Scientist: The target is a DUF1488 domain-containing protein from Noviherbaspirillum: MNQPVSTPRLSPEGVAFTVVVDYARHDCLITTQALCKLRAFDSNDPDADIMGIFKAFEANIHGIARRLAAAGVAGSPLVLRPETFTSPRTQ

The starting binder is an antibody Fv: VH: EVKLEESGGGLVQPGGSMKLSCVASGFKLSAVEVNWVRQSPEKGLDWVAEIRDKDGKVVTHYAESVKGRFTISRDDSKNSVYLQMNNLRPEDTGIYYCTPSGPFKQYWGQGTLVTVSA VL: DVVMTQTPLSLPVSLGDQASISCRSSQSVLYSEGDTWLHWFLQKPGQSPKLLIYKVSNRGSGVPERFSGSGSGTDFTLKISRVEAEDLGVYFCSQDNYESLTFGGGTKLEIK

Structure prediction before any mutation:
Amino acid sequence: MNQPVSTPRLSPEGVAFTVVVDYARHDCLITTQALCKLRAFDSNDPDADIMGIFKAFEANIHGIARRLAAAGVAGSPLVLRPETFTSPRTQ
Amino acid sequence: EVKLEESGGGLVQPGGSMKLSCVASGFKLSAVEVNWVRQSPEKGLDWVAEIRDKDGKVVTHYAESVKGRFTISRDDSKNSVYLQMNNLRPEDTGIYYCTPSGPFKQYWGQGTLVTVSA
Amino acid sequence: DVVMTQTPLSLPVSLGDQASISCRSSQSVLYSEGDTWLHWFLQKPGQSPKLLIYKVSNRGSGVPERFSGSGSGTDFTLKISRVEAEDLGVYFCSQDNYESLTFGGGTKLEIK
């Protein structure tokens, strides 16, 4: 029995959403640029709007946000940027 | 529909050169990280090279074993990635895969066989 | 380089069995900001490798729920709750946290 978190909200910067880790809510933002990265390759619909892309990958995005929150990554909101979705290998 | 095809492999003598191609349709190779990975019975899966965009610039990275001998490049007008291989050695023998990757998806082509033998 | 060690090298099973495959790294697979870029691939006979699990525990697109991944630090596990014939092949782990992308040597899942 998983309770939904608050409804995601579109903003100029991206999509705001929340995740719950250890009974604590964490405000999160995935940037428009990060969602465009998903649209460019991972999505089967290159014409999907930003909220459409978010909803198509919502479970994956929540999973990443929860892991980062659990690891103590700082920030309010916790921001998921294009580099969040890019291997750190070539830094 | 997504399609990905490697080509250009074959038999070559040690010290020789060869150029591999990876052509995609259904997505742009410039929008993703693209790796060359090779597979042989002796070494298993062995990463070779990477090309991607970072902050508006094309960046490349190479395995130490191929640095200075191999060059990865991309032609956006042909939606293709290439691997120029020079001064080939027997240990470069294997099936070479082009592996475009996004955060949640990864494609592997069918591979192209490179055999370096006297 | 980070060395990835898989055990067992061969895993004979009966259909319906649970299977467990281990991957150990020579150093911790944890990058700054707390994320772990440890992936699992399946190469079925005569096919190219395909992404199965990314970042420890996330199933790739179309991957059945019987596959699960877990672990942290240097020790990672892939489990198959009930092996089916389509699951046969060679499983590889990889790490993508450090300068070189490196792969485990593979575990062959086969019918005994």

Where does it sit?

Colleague: Every structure and outcome here is a model's prediction, with nothing measured in a lab. Numbering runs sequentially along each chain; H: and L: mark the antibody's heavy and light chains, and unprefixed residues are the target's.

The heavy chain surrounds F41, and CDR-H3 reaches a largely hydrophobic patch formed by L38, F57, I64 and F85. The light chain lies along the helix carrying N60 and R67. Both chains meet the tail from T86 to Q91, where R89 forms salt bridges with H:E33, H:E50 and L:D96.

Scientist: The first trial is H:K105Q. This CDR-H3 lysine rests against F41 and hydrogen-bonds to D42 and N44. What happens?

Colleague: The score is essentially unchanged, so the starting design remains the running best. Glutamine keeps the F41 contact and drops the hydrogen bonds, which suggests they contribute little or are offset by small gains nearby.

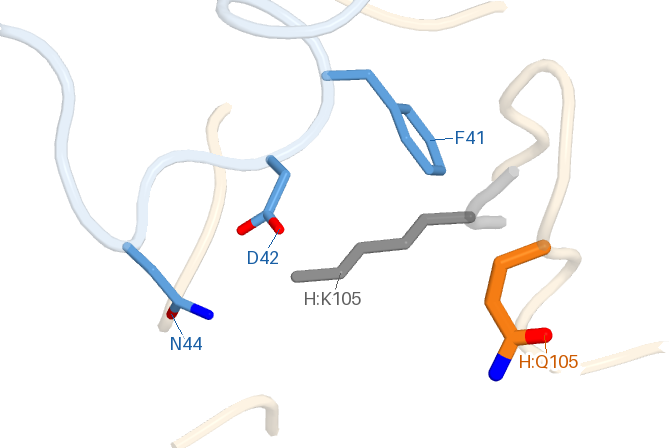
H:K105Q beside F41, D42 and N44, with the old side chain gray, the new one orange and target residues blue. Each close-up shows one of several predicted models, with close polar atoms joined by dashes; the discussion ignores those that don't recur across predictions.

Scientist: What about H:G102L/L:D35T? The glycine grazes F41 and D42, while the aspartate pairs with R67 and touches L68.

Colleague: That pair is disfavored by the calculation. No reliable pose emerges, so I can't separate the cost of adding leucine from that of removing a salt bridge.

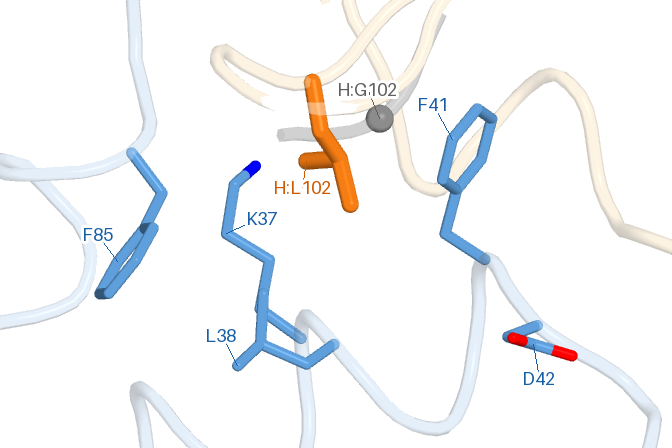
H:G102L with K37, L38, F41, D42 and F85.

Scientist: Next is H:G102R/L:E33F/L:N97G. Besides that same glycine, it changes a glutamate that skims L68, A71 and V73, and an asparagine just brushing P88 and R89.

Colleague: It is far inferior by the score. The model cannot place the antibody with confidence, and such faint original contacts don't explain why.

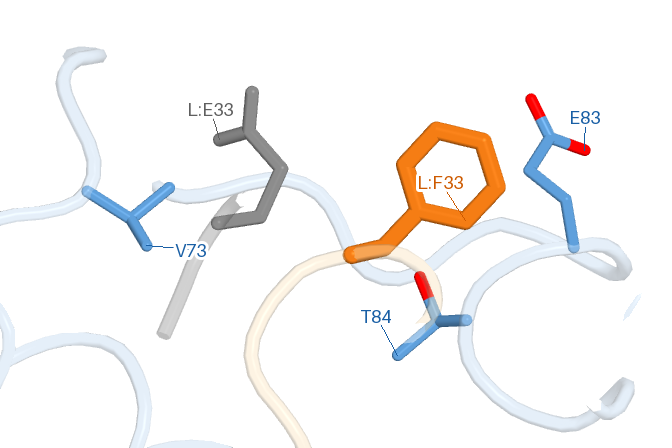
L:E33F laid onto the earlier design's pose, near V73, E83 and T84.

Scientist: And L:E33N/L:E99T? The first glutamate has only those faint contacts around L68, and the second, in CDR-L3, hardly reaches R89.

Colleague: The calculation favors this pair, and it becomes the running best. L:N33 settles against L68, while L:T99 hydrogen-bonds to the backbone of R89 and T90, including a backbone-to-backbone bond. L:D96 gives up its salt bridge to R89. Closer pairing of CDR-L3 with the tail plausibly outweighs that loss, though neither mutation is tested alone.

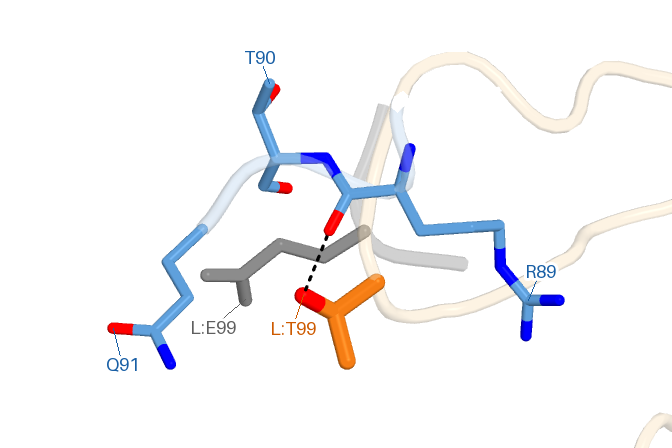
L:E99T with R89, T90 and Q91.

Scientist: Now H:F27M/H:D55Y/L:Y98Q. The phenylalanine lies against F41, the aspartate has no lasting contact, and the tyrosine's backbone bonds to R89.

Colleague: This one is strongly disfavored, with no dependable pose. Losing aromatic rings beside both F41 and the tail could matter, but the contribution of each mutation is unknown.

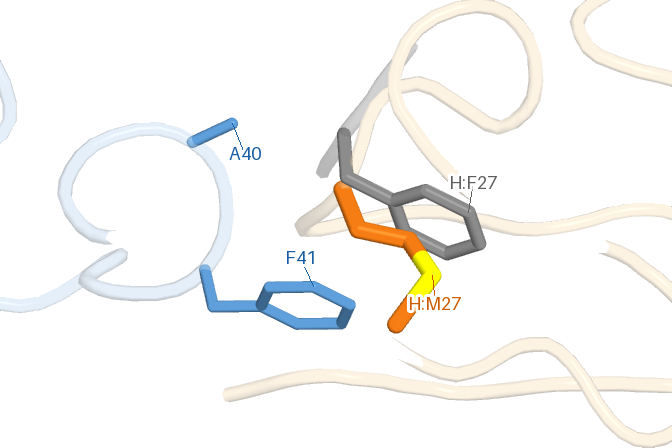
H:F27M near A40 and F41.

Scientist: How does H:G102S/H:F104W/L:Y98K fare? H:G102 is at the edge of F41 and D42. H:F104 sits among L38, F57, N60, I64 and F85 and also bonds to D42 through its backbone, as L:Y98 does to R89.

Colleague: By the score it is inferior. Serine reaches F41, and tryptophan occupies the same patch but loses D42. The lysine loses the backbone bond to R89, perhaps because a positive charge is unwelcome beside arginine. Either loss could be responsible.

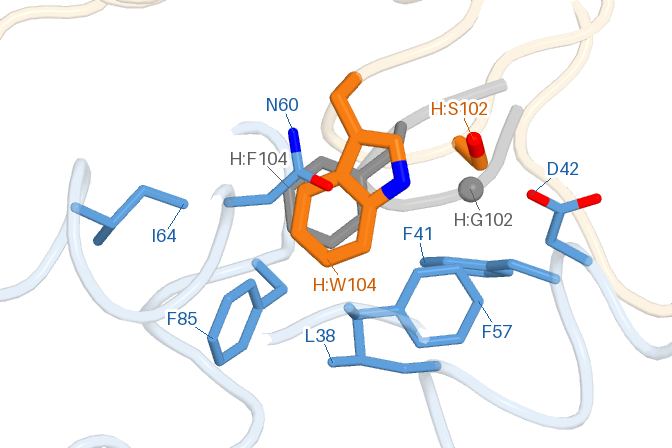
H:F104W and H:G102S with L38, F41, D42, F57, N60, I64 and F85.

Scientist: Take H:R52W/L:Y31V/L:D96N. The arginine bonds to the S87 backbone, the tyrosine covers P88 and T90, and the aspartate touches S87 and pairs backbones with R89.

Colleague: The calculation disfavors it. Tryptophan finds T90, valine keeps only P88, and asparagine hydrogen-bonds to S87 and R89. Meanwhile the neighboring L:N97 loses its backbone bonds to T90, so the new contacts may come at the expense of the loop's alignment with the tail.

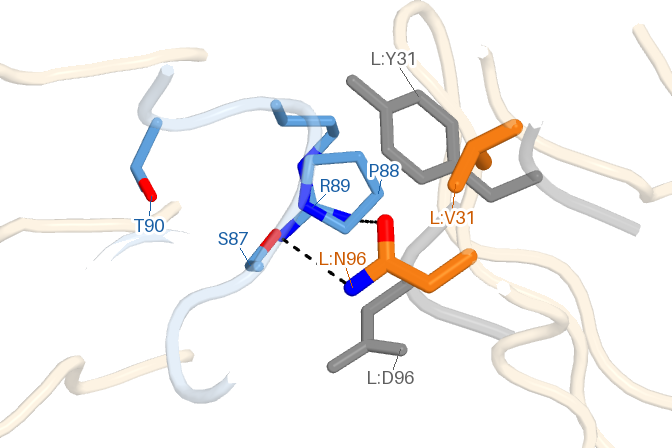
L:D96N and L:Y31V with S87, P88, R89 and T90.

Scientist: What of H:K105Y/L:T99E? The lysine still contacts F41, D42 and N44, and the threonine holds the backbone of R89 and T90.

Colleague: The result is inferior to the running best by the score. Tyrosine retains only F41, and the restored glutamate scarcely meets R89. Glutamine shed the same H:K105 bonds without penalty, so I suspect the loss of threonine. An opposite charge near R89 appears to be no substitute for backbone pairing.

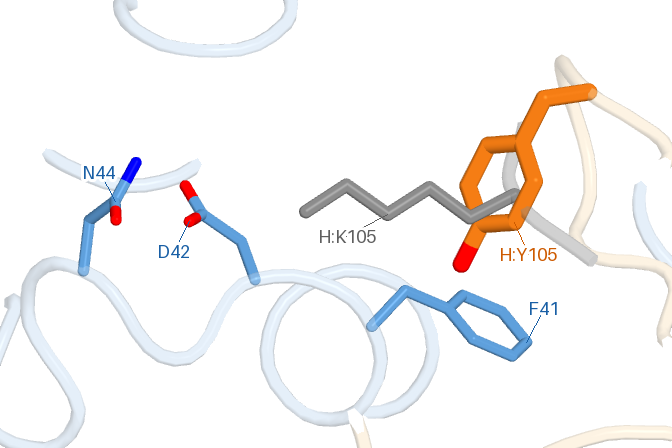
H:K105Y with F41, D42 and N44.

Scientist: Then H:G102H alone, at the glycine that grazes F41 and D42?

Colleague: It is superior by the score and is carried forward. Histidine lays its ring against F41, and L:Y54 gains contact with I64, although H:P100 lets go of F41 and H:P103 of K37 and D42. The added ring contact is a plausible reason. Evidently this position can accept a sizeable side chain, so bulk alone is unlikely to explain the leucine and arginine trials.

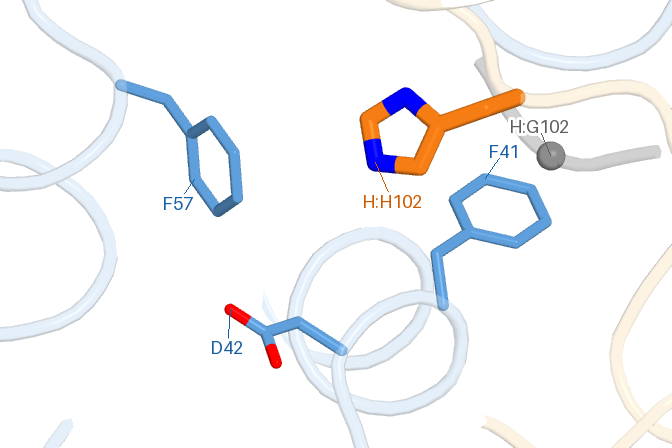
H:G102H with F41, D42 and F57.

Scientist: Consider H:V32I/L:D35Y/L:T99S. The valine touches F41, the aspartate now only skirts I64, L68 and T84, and the threonine bonds to the tail's backbone.

Colleague: The calculation disfavors it by a wide margin. Isoleucine adds A40 and tyrosine lies on I64 and L68, but serine barely reaches R89, and L:D96 and L:N97 lose their backbone pairing with it. Serine keeps threonine's hydroxyl, so the missing methyl group may help hold the loop in shape, though the other mutations cloud that reading.

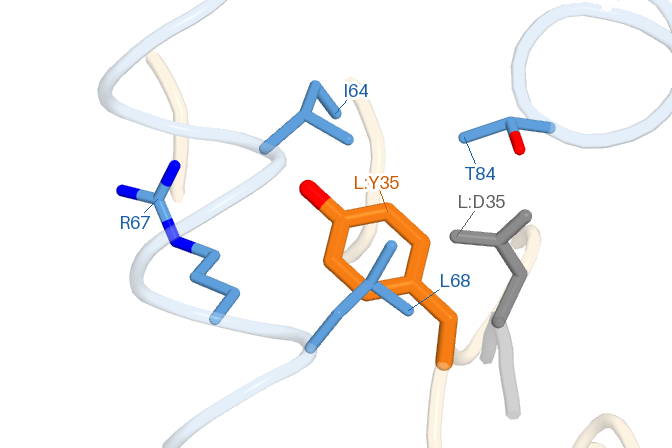
L:D35Y with I64, R67, L68 and T84.

Scientist: Next comes H:H102G/H:K105Q/L:N58I. The histidine rests on F41, the lysine by now has no stable contact, and the CDR-L2 asparagine lightly brushes G63, I64 and R67.

Colleague: This combination is favored and takes over as the running best. Isoleucine fits against N60, G63 and I64, glutamine touches F41, and with glycine back, H:P100 regains F41 and H:P103 regains K37. A hydrophobic side chain suits the exposed helix surface around G63, making L:I58 an attractive explanation, but no trial isolates it.

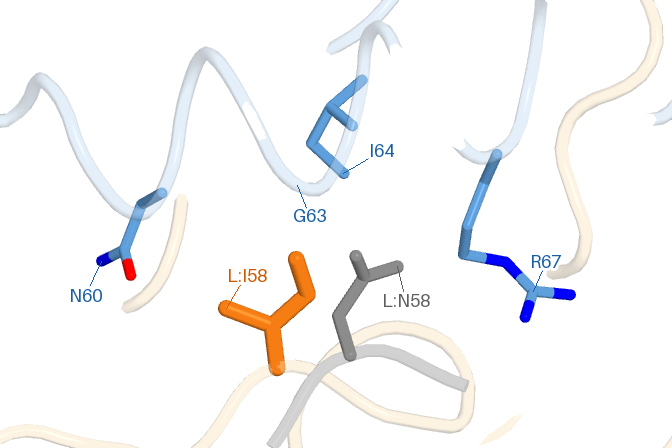
L:N58I with N60, G63, I64 and R67.

Scientist: What does L:K55H do by itself? The lysine lies along I64 and hydrogen-bonds to the T84 backbone.

Colleague: It comes out inferior by the score. Histidine keeps I64 but loses the T84 bond, and L:W37 also slips off T84. Lysine's long, flexible chain probably lets it touch the helix while delivering an amino group to the backbone, a span histidine cannot match.

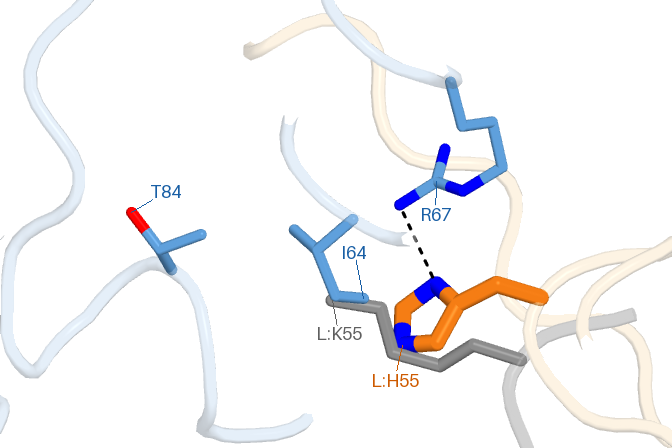
L:K55H with I64, R67 and T84.

Scientist: And H:F104L/L:Y31K? The phenylalanine fills the patch of L38, F57, N60, I64 and F85, and the tyrosine rests on P88.

Colleague: That is heavily disfavored, and the model finds no convincing pose. Leucine may underfill the patch, and lysine lacks a flat face to stack on proline. Both are guesses, since the rings go together.

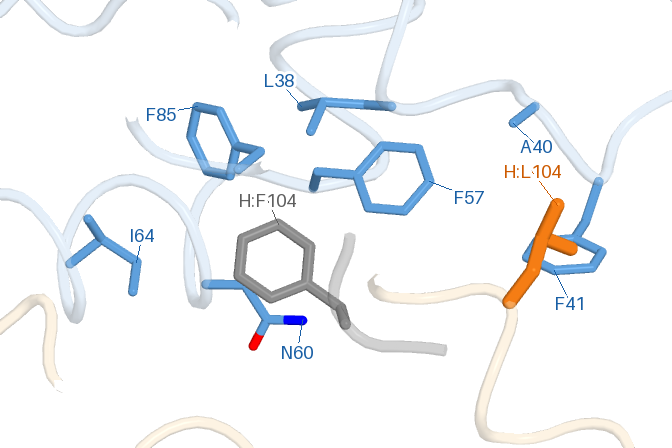
H:F104L laid onto the earlier design's pose, with L38, A40, F41, F57, N60, I64 and F85.

Scientist: How about H:F27L/H:Y107P, where both original residues contact F41?

Colleague: The score rates it inferior. Both replacements still touch F41, but H:P100 loses it and H:P103 loses K37. Smaller side chains may enclose the target's ring less well, or the new proline may distort the base of CDR-H3.

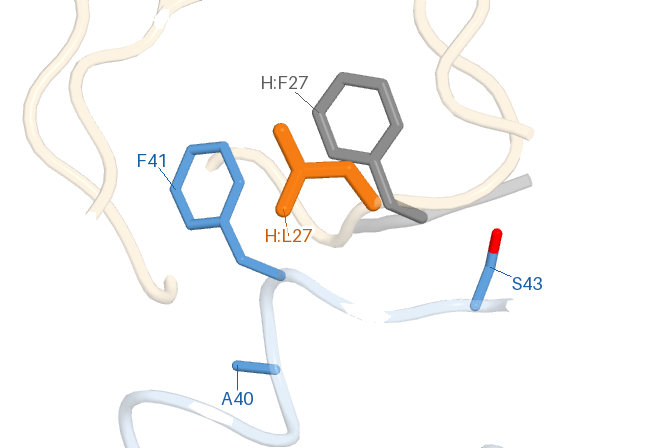
H:F27L with A40, F41 and S43.

Scientist: Now L:Y54R/L:T99R. The tyrosine sits against I64, and the threonine bonds to the backbone of R89 and T90.

Colleague: The calculation strongly disfavors the pair. L:R54 makes no lasting contact, and L:K55 loses I64 as well. L:R99 preserves the backbone bonds but puts a positive charge beside R89. Uncovering the helix and repelling R89 are both plausible costs, and keeping the backbone pairing is not enough here.

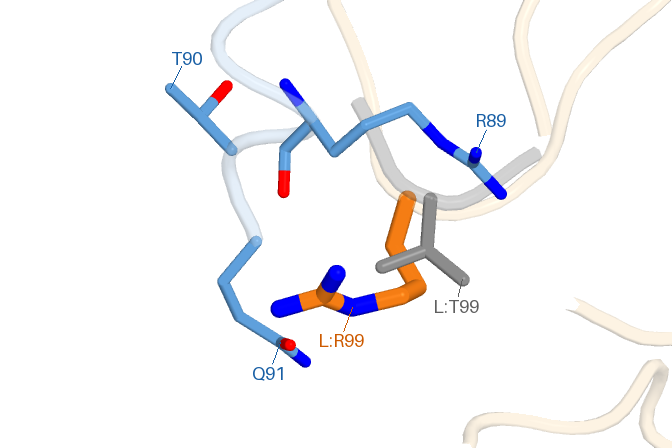
L:T99R with R89, T90 and Q91.

Scientist: What follows from H:P103N/H:Y107W/L:G34I? The proline nestles against K37, L38 and F85, the tyrosine touches F41, and the glycine is marginally close to L68, A71 and V73.

Colleague: By the score, it is much inferior. Asparagine gains a backbone bond to F85 but loses K37, tryptophan stays on F41, and isoleucine reaches V73. H:P100 and H:Q105 both leave F41. Proline's rigidity may organize CDR-H3, although replacing glycine could also strain CDR-L1.

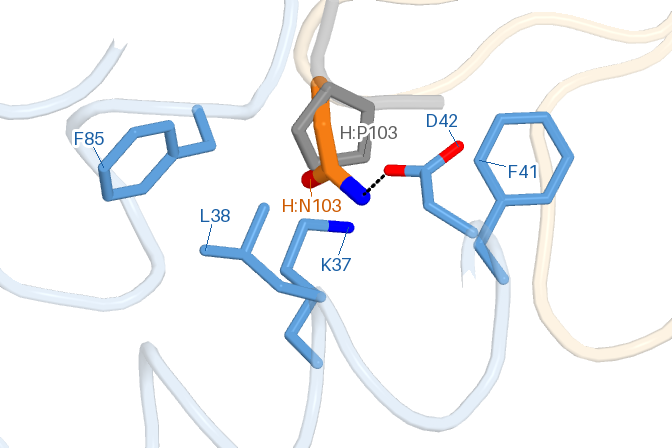
H:P103N with K37, L38, F41, D42 and F85.

Scientist: Take H:R52S/L:W37Y/L:N97L. The arginine now only brushes T86, S87 and R89, the tryptophan spans T84 through P88, and the asparagine pairs backbones with R89 and T90.

Colleague: It is disfavored by the calculation. The pose shifts, and serine has no steady partner. Leucine keeps the backbone pairing and adds P88, but tyrosine covers only S87 and P88. Tryptophan's broader ring system may be what holds this whole stretch in place.

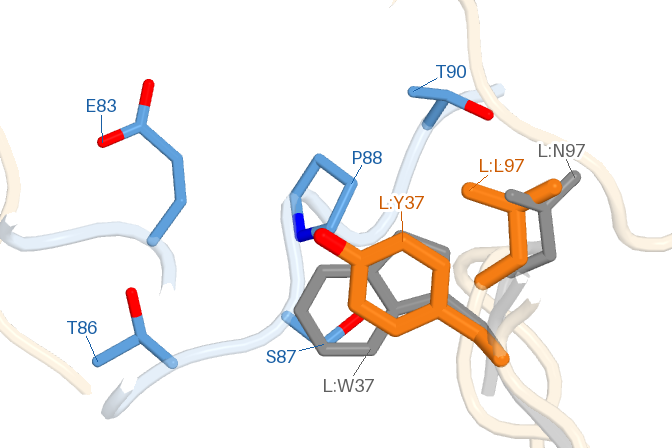
L:W37Y and L:N97L with E83, T86, S87, P88 and T90, the old binder laid onto the new pose.

Scientist: And H:P103Y/L:W37L/L:T99Q? These residues contact, in turn, K37, L38 and F85; the stretch from T84 to P88; and the backbone of R89 and T90.

Colleague: The score finds it far inferior, and no trustworthy pose results. The mutations alter contacts from the helix to the tail all at once, so I can't assign the damage to any one.

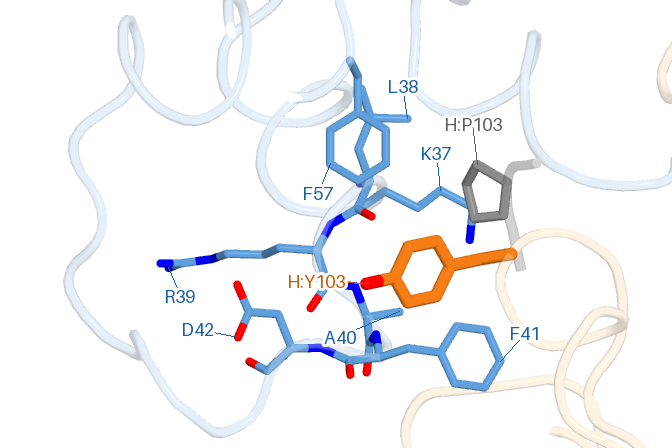
H:P103Y laid onto the earlier design's pose, with K37, L38, R39, A40, F41, D42 and F57.

Scientist: Which design is best overall?

Colleague: The one carrying H:K105Q/L:E33N/L:N58I/L:E99T, with H:G102 back as it began. It is far superior to the start by the score, and its predicted interface is confident, though real binding remains unknown.

Its sequence is: VH: EVKLEESGGGLVQPGGSMKLSCVASGFKLSAVEVNWVRQSPEKGLDWVAEIRDKDGKVVTHYAESVKGRFTISRDDSKNSVYLQMNNLRPEDTGIYYCTPSGPFQQYWGQGTLVTVSA VL: DVVMTQTPLSLPVSLGDQASISCRSSQSVLYSNGDTWLHWFLQKPGQSPKLLIYKVSIRGSGVPERFSGSGSGTDFTLKISRVEAEDLGVYFCSQDNYTSLTFGGGTKLEIK

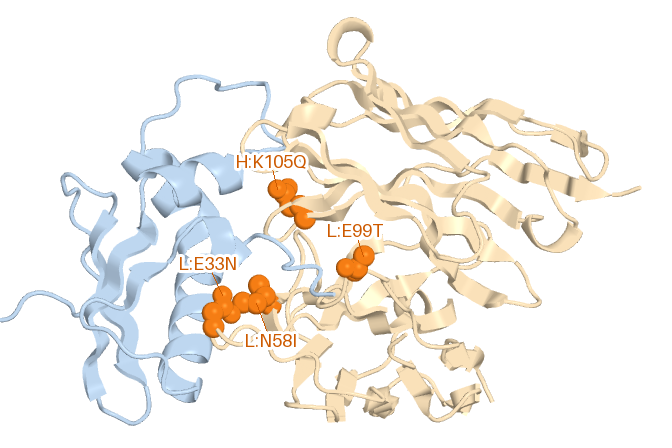
The final complex, with the target pale blue, the binder pale orange and side chains that differ from the start as orange spheres.

Scientist: So what does this target want from a binder?

Colleague: The predictions favor enclosing F41 with the rings of H:F27 and H:Y107, backed by H:V32 and H:P100. The patch around L38, F57, I64 and F85 suits a rigid proline and a phenylalanine, H:P103 and H:F104. Along the helix from N60 to I64, they favor the nonpolar surfaces of L:Y54 and L:I58, with L:K55 reaching across to the T84 backbone.

The stretch from T84 to P88 suits broad aromatic cover from L:W37, joined by L:Y31 at the proline. R89 keeps its acidic partners H:E33 and H:E50 in the best design, while CDR-L3, with threonine at L:99, pairs with the backbone of R89 and T90.

The calculations argue against shrinking those aromatics, replacing H:P103, shortening L:K55, placing positive charge beside R89, or trading backbone pairing for extra side-chain contacts. The L:K55 lesson rests on a single mutation; the others are inferred from combinations and are less certain.